Side-chain swaps in a nanobody designed against barrier-to-autointegration factor B-like

The target was barrier-to-autointegration factor B-like, from Bilateria, and the sequence used may represent one domain of the protein.

Target sequence: MSSTSQKHRDFMAEPMGDKPVRCLAGIGDALGKKLEDKGFDKTYVVLGQFLVLKKDEELFREWLKDVCGANIKQARDCFGCLKEWCDAFL

Starting nanobody (VHH): EVQLLESGGGEVQPGGSLRLSCAASGFTVSDHRMHWYRQAPGKQREWVSTIKISGSTHYAESVKGRFTISRDNAKNTLYLQMSSLRAEDTAVYYCARLDAFGYLPPVWGQGTLVTVKP

Here is the predicted structure of the unmutated complex.
């Protein structure tokens, strides 16, 4: 059974709005800073990239590793957070 | 004025069923994504289920297979059919109108209490 983090549940609890990128599951201070430096400062910008990649898990995880150095767990957590959010809100 | 009013909560034994209703006024339910959330005592509010404008439905893993969200457009009412209820389902249940990015102000009902007692 997959475990859903508190951060994932918090992300699902309200609209995306103008949330900073660190609100995404798997994205802490270090990864968030790297994403911000590359212009991905809001979760909706990362959502945009996720959608451009057609919600493909392998492509999204590879991109996230390339852009901010996410490990496989961080990338899977972020992917799962965005996927479930899209299921509920898009 | 935009309002949501939940009803149908109450006490139920484990394994029992309840149907919650959410009457909407001031807007048309089928024009929006509509949600159920719940808040157990001492816990943060938790997403339960969503029905999209298209009619597609989605559920939190903890309720999947036991809860069904639906709407009746003629009555402008959202429903949550709950079955196989467990103690951990005890909470105040809220319906909500939330858009994806917060362009519209959130609308919440005042909630209806569901208590599952052994």

Residues are numbered sequentially along each chain, without an antibody numbering scheme. The site on the target centred on two stretches, Met12 to Met16 and Glu84 to Leu90, each running from a helix into a loop. They offered hydrophobic side chains, including Trp85 and Phe89, and backbone groups available for hydrogen bonding. The nanobody met them with its three binding loops (CDR1 to CDR3) and framework residues Tyr37 and Trp47.

All structures and outcomes here were computed predictions, untested by experiment. Each design was made from, and compared with, the best nanobody so far, called the parent sequence.

Design 1. The swaps were T50I, K52Y and F101Q. In CDR2, Thr50 had rested on target Ala88, and Lys52 had hydrogen-bonded to the backbone of target Cys86 and Leu90. In CDR3, Phe101 had touched target Met16, Leu47 and Trp85. The design was expected to be a much weaker binder. No reliable complex emerged, perhaps because the lysine's hydrogen bonds and an aromatic contact were given up together.

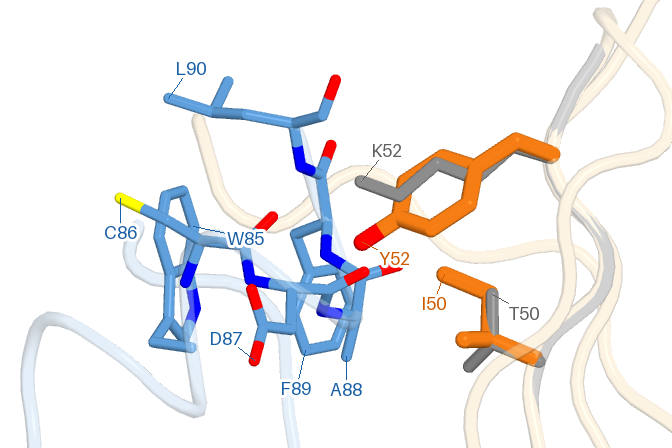
K52Y and T50I are overlaid on the parent's pose near target Trp85 to Leu90, with old side chains gray, new ones orange and target residues blue. The close-ups each come from a single predicted structure, whose polar contacts are dashed; some don't hold up in repeat predictions, and the text doesn't count them.

Design 2. K52W replaced the same lysine, while A100V enlarged a CDR3 alanine that lay against target Trp85 and Phe89 and shared a backbone hydrogen bond with target Met16. A much weaker binder was predicted, with no dependable placement. Tryptophan probably could not reproduce the lysine's bonding, and the branched valine may have fitted poorly.

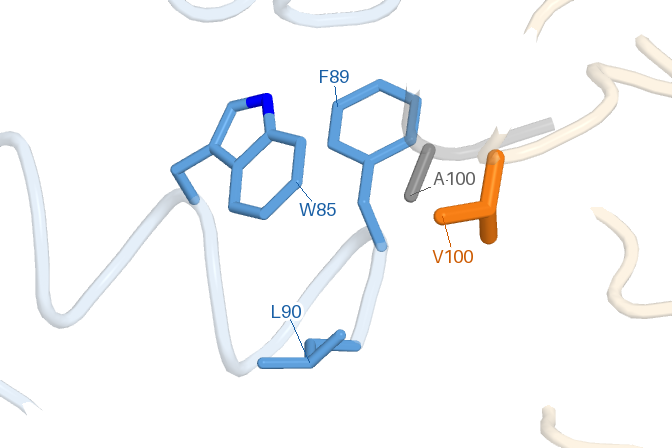
A100V is shown beside target Trp85, Phe89 and Leu90.

Design 3. R33S in CDR1 and L98M in CDR3 changed two neighbours of target Phe89. Both had packed against it, and Arg33 had also hydrogen-bonded to its backbone. This pair was expected to give a much weaker binder. The new contacts could not be assigned, though a short serine and a flexible methionine may have enclosed the target's ring less well.

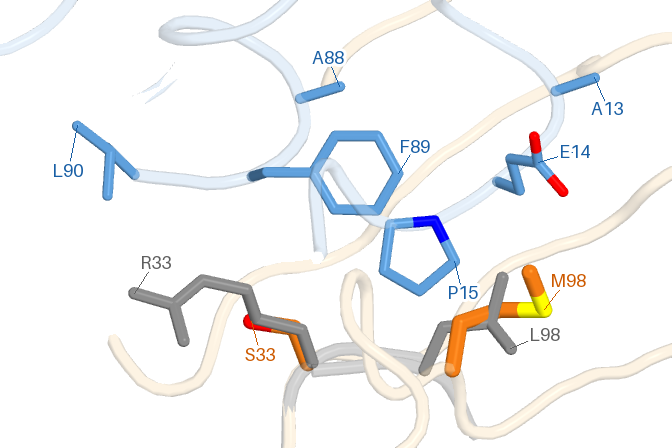
R33S and L98M are overlaid on the parent's pose near target Pro15 and Phe89.

Design 4. A100M and F101T altered adjacent CDR3 residues, both of which had touched target Trp85. The prediction was for a much weaker binder, and its position on the target was uncertain. Trading a broad ring for a small polar side chain may have cost hydrophobic contact, but the two swaps could not be judged separately.

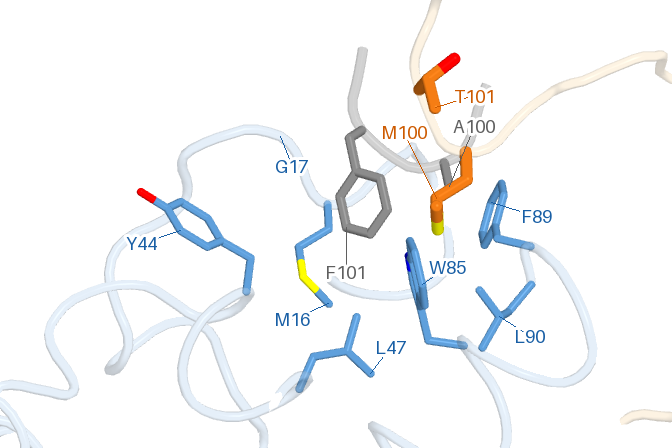
A100M and F101T appear with target Met16, Leu47, Trp85 and Phe89.

Design 5. R33K, T50L and H58V replaced residues that had contacted target Phe89, Ala88 and Asp87, respectively. The result was expected to be a much weaker binder. It found no convincing orientation, possibly because three contacts along the end of one target helix were disturbed at once.

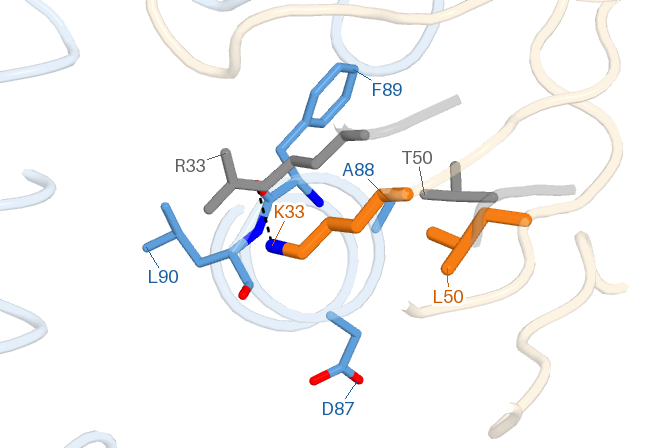
R33K and T50L are shown near target Asp87 to Leu90.

Design 6. H58Y and F101Y put tyrosines where CDR2 His58 had touched target Asp87 and where Phe101 had met target Met16, Leu47 and Trp85. A weaker binder was expected. Although both positions stayed aromatic, the complex could not be modelled with confidence. An added hydroxyl may have been unwelcome in the nonpolar surroundings of binder position 101.

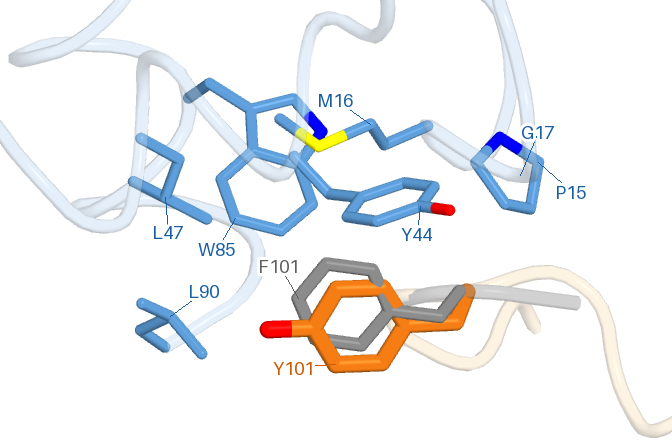
F101Y is shown among target Met16, Tyr44, Leu47 and Trp85.

Design 7. R33L replaced the arginine bonded to the backbone of target Phe89, and A100M lengthened the alanine beside target Trp85 and Phe89. This design was expected to be a much stronger binder, and it became the parent sequence. Leu33 lost the hydrogen bond but still lay against target Phe89. Met100 kept the alanine's contacts and also reached target Leu90, while binder Phe101 drew away from target Leu47 and Trp85. Fuller hydrophobic packing around the helix end probably explained the gain, though neither swap was tested alone. Since design 4 had also contained A100M, methionine there was evidently no guarantee of improvement.

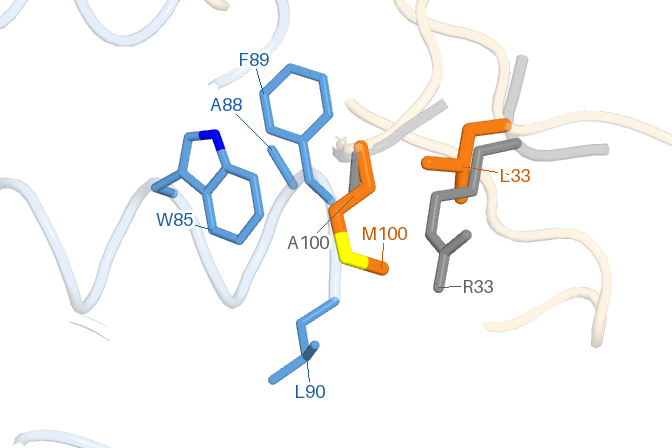
A100M and R33L appear beside target Trp85, Ala88, Phe89 and Leu90.

Design 8. K52V, M100W and F101A came next. In the new parent, Lys52 had bonded to the backbone of target Cys86, Asp87 and Leu90, Met100 had touched target Trp85, Phe89 and Leu90, and Phe101 had lain on target Met16 and Gly17. The expectation was a much weaker binder, with no trustworthy complex. Valine's side chain cannot donate hydrogen bonds, and moving the aromatic bulk one position along CDR3 may have spoiled the fit.

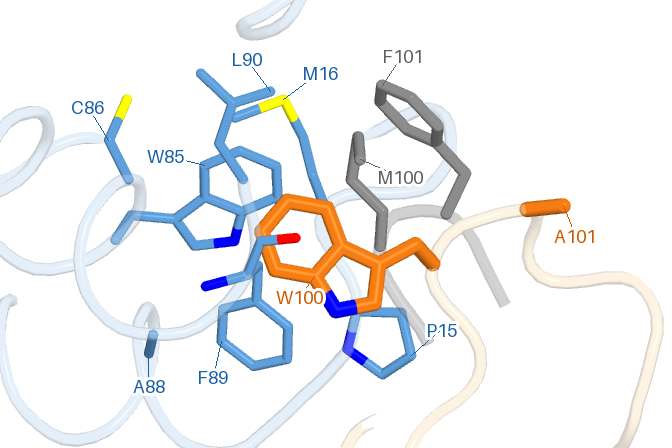
M100W and F101A are overlaid on the parent's pose near target Met16, Trp85 and Phe89.

Design 9. L33Y and L98I changed two leucines resting on target Phe89, and G102Y replaced a CDR3 glycine that grazed target Pro15. Together they were expected to make a much weaker binder. The arrangement was unresolved, but two added rings could have crowded the interface, and losing glycine could have restricted the loop.

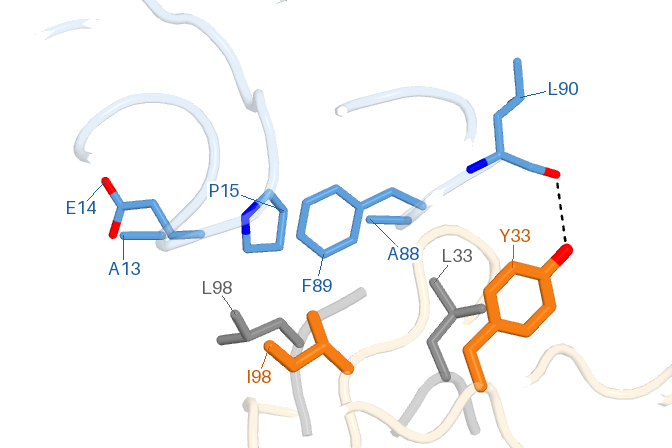
L33Y and L98I are shown with target Pro15, Ala88 and Phe89.

Design 10. H32Y in CDR1 and S54D in CDR2 changed residues that had no consistent contact with the target. The design was expected to be a weaker binder. Neither new side chain gained a steady contact, while framework Gln44 lost its packing against target Arg9 and framework Glu46 lost its salt bridge to it. Contacts at the swapped positions did not explain the result.

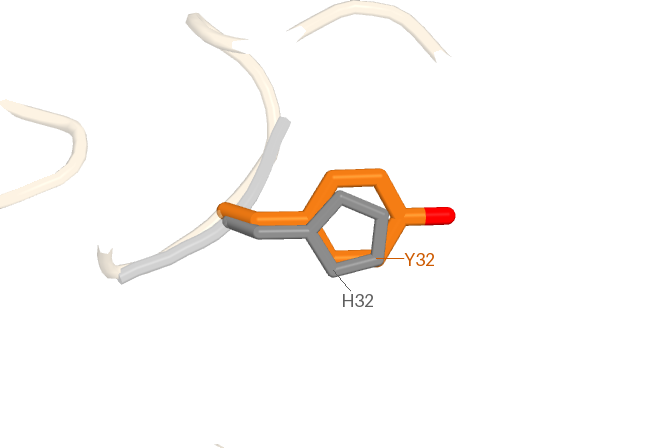
H32Y is shown with no target residue near enough to draw.

Design 11. M100G removed the side chain lying against target Trp85, Phe89 and Leu90, and G102Q added one where glycine had brushed target Pro15. The prediction pointed to a weaker binder. Gly100 retained only the backbone hydrogen bond to target Met16. Gln102 packed against target Pro15, and binder Phe101 regained target Leu47 and Trp85, but these additions apparently did not make up for the methionine.

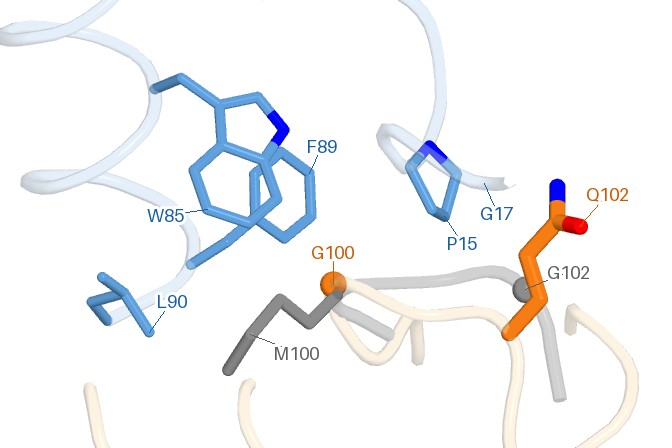
M100G and G102Q appear near target Pro15, Trp85, Phe89 and Leu90.

Design 12. H32Y, L98V and L104E were combined. Leu98 had packed against target Phe89, whereas His32 and CDR3 Leu104 had no lasting target contact. A stronger binder was expected, and all three swaps passed into the parent sequence. Val98 now touched target Pro15, while Tyr32 and Glu104 made no steady contact. Binder Trp47, Thr50 and Lys52 all gained contact with target Phe89, although binder Tyr37 lost its hydrogen bond to target Met12. The smaller valine may have let the target's ring settle toward CDR2 and the framework, but indirect effects of the other swaps remained possible.

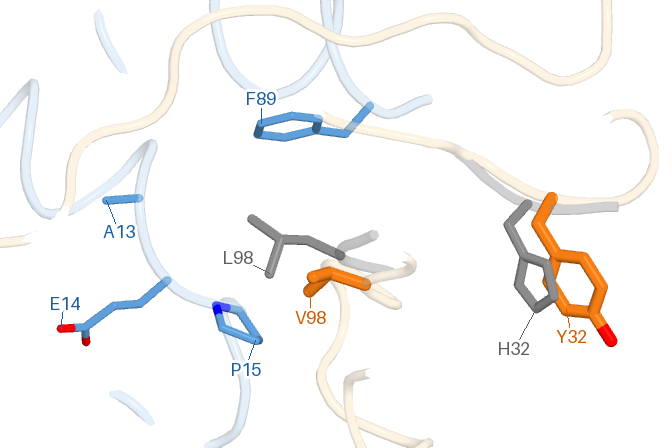
L98V and H32Y are shown with target Ala13, Glu14, Pro15 and Phe89.

Design 13. The swaps were M100R and F101L. Met100 had come to span target Glu14, Pro15, Trp85 and Phe89, while Phe101 touched target Trp85 and Leu90 and shared a backbone hydrogen bond with target Gly17. The design was expected to be a much weaker binder and could not be placed reliably. A charge in this largely nonpolar patch, the loss of a ring, or both may have been responsible.

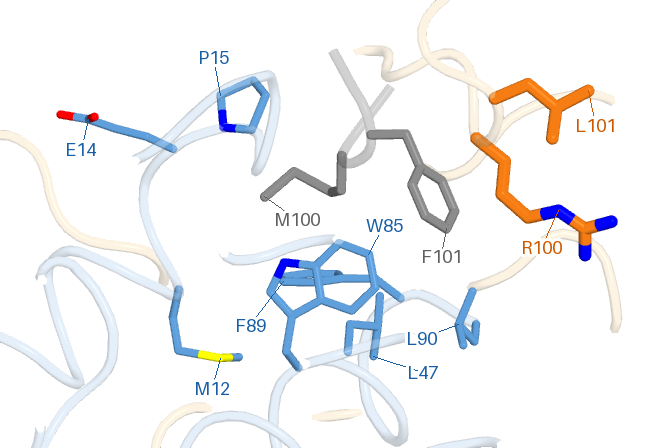
M100R and F101L are overlaid on the parent's pose near target Glu14, Trp85, Phe89 and Leu90.

Design 14. Y32H, L33R and M100A restored three starting residues. Tyr32 had lacked a steady contact, Leu33 had touched target Phe89, and Met100 had bridged both stretches of the site. A much weaker binder was predicted. Arg33 recovered its hydrogen bond to target Phe89, but Ala100 did not reach target Glu14 or Pro15, and binder Trp47, Thr50 and Lys52 lost contact with target Phe89. The restored bond seemed to be worth less than the packing.

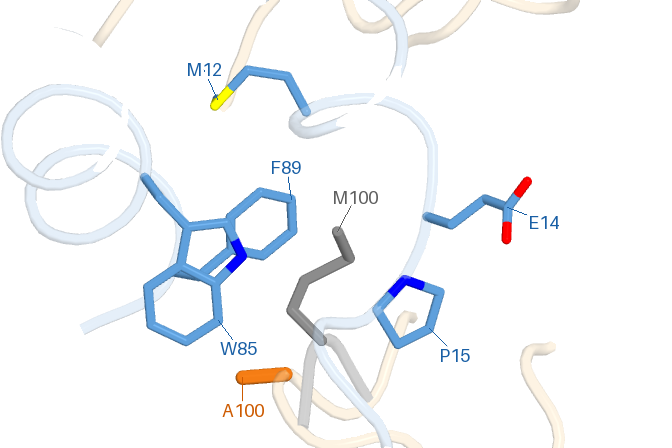
M100A is shown beside target Glu14, Pro15, Trp85 and Phe89.

Design 15. L33R and M100A replaced the same two neighbours of target Phe89, this time with binder Tyr32 retained. This design, too, was expected to be a much weaker binder. Arg33 and Ala100 made the same contacts as in design 14, and the same packing around target Phe89 disappeared. The loss therefore did not require a change at position 32, which supported the value of Leu33 and Met100 as a pair.

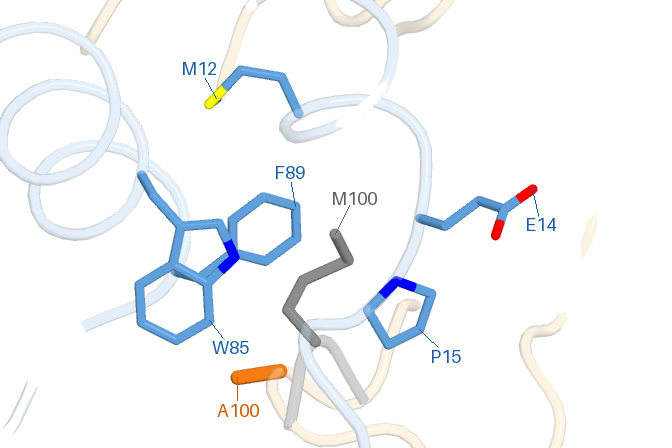
M100A appears with target Met12, Glu14, Pro15, Trp85 and Phe89.

Design 16. D99G replaced a CDR3 aspartate that only skimmed target Pro15, and M100F replaced the methionine lying among target Glu14, Pro15, Trp85 and Phe89. The expected result was a much weaker binder, without a well-defined complex. A rigid ring may not have fitted where methionine could bend, and glycine may have loosened the loop.

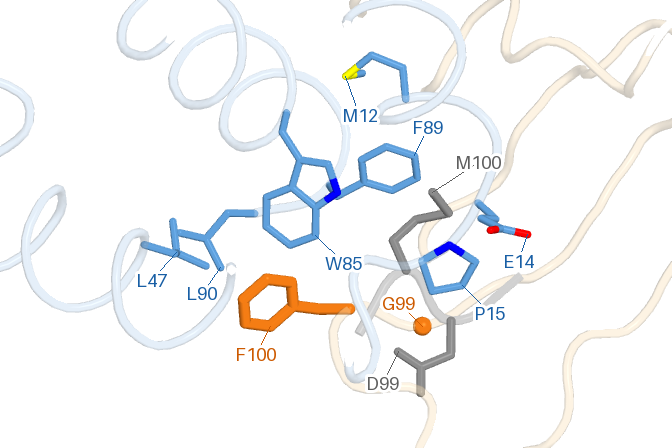
M100F and D99G are shown near target Glu14, Pro15, Trp85 and Phe89.

The best sequence overall was design 12, carrying H32Y, R33L, L98V, A100M and L104E. It was expected to be a much stronger binder than the starting nanobody, although its interface was predicted with only moderate confidence.

Final nanobody: EVQLLESGGGEVQPGGSLRLSCAASGFTVSDYLMHWYRQAPGKQREWVSTIKISGSTHYAESVKGRFTISRDNAKNTLYLQMSSLRAEDTAVYYCARVDMFGYEPPVWGQGTLVTVKP

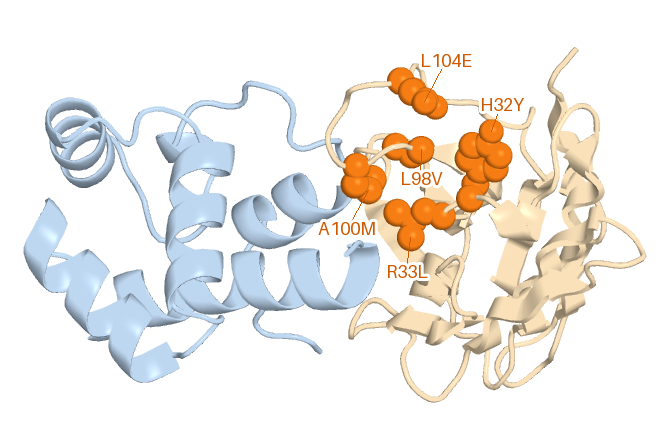
The whole final complex is shown with the target pale blue, the binder pale orange and side chains that differ from the start as orange spheres.

The predictions favored a binder that surrounded target Phe89, here with Leu33, His35, Trp47, Thr50, Lys52 and Met100. The clearest preference was for an aliphatic leucine at binder position 33 together with a long, flexible, nonpolar methionine at 100, which reached both stretches of the site. Beside them, the best design had a compact Val98 against target Pro15 and an aromatic Phe101 against target Trp85 and Leu90. Its hydrogen bonds went to the target's backbone, from binder Lys52 and His58 near the helix end and from the CDR3 backbone to target Met16 and Gly17.

The predictions disfavored every design that replaced binder Lys52, His58 or Phe101, enlarged Thr50 or Gly102, or exchanged Met100 for a tiny, charged or aromatic residue. Because those swaps always came with others, these cautions were firmer for the combinations than for any single position. Overall, the favored binder paired close nonpolar packing around target Phe89 with hydrogen-bond donors aimed at the neighbouring backbone.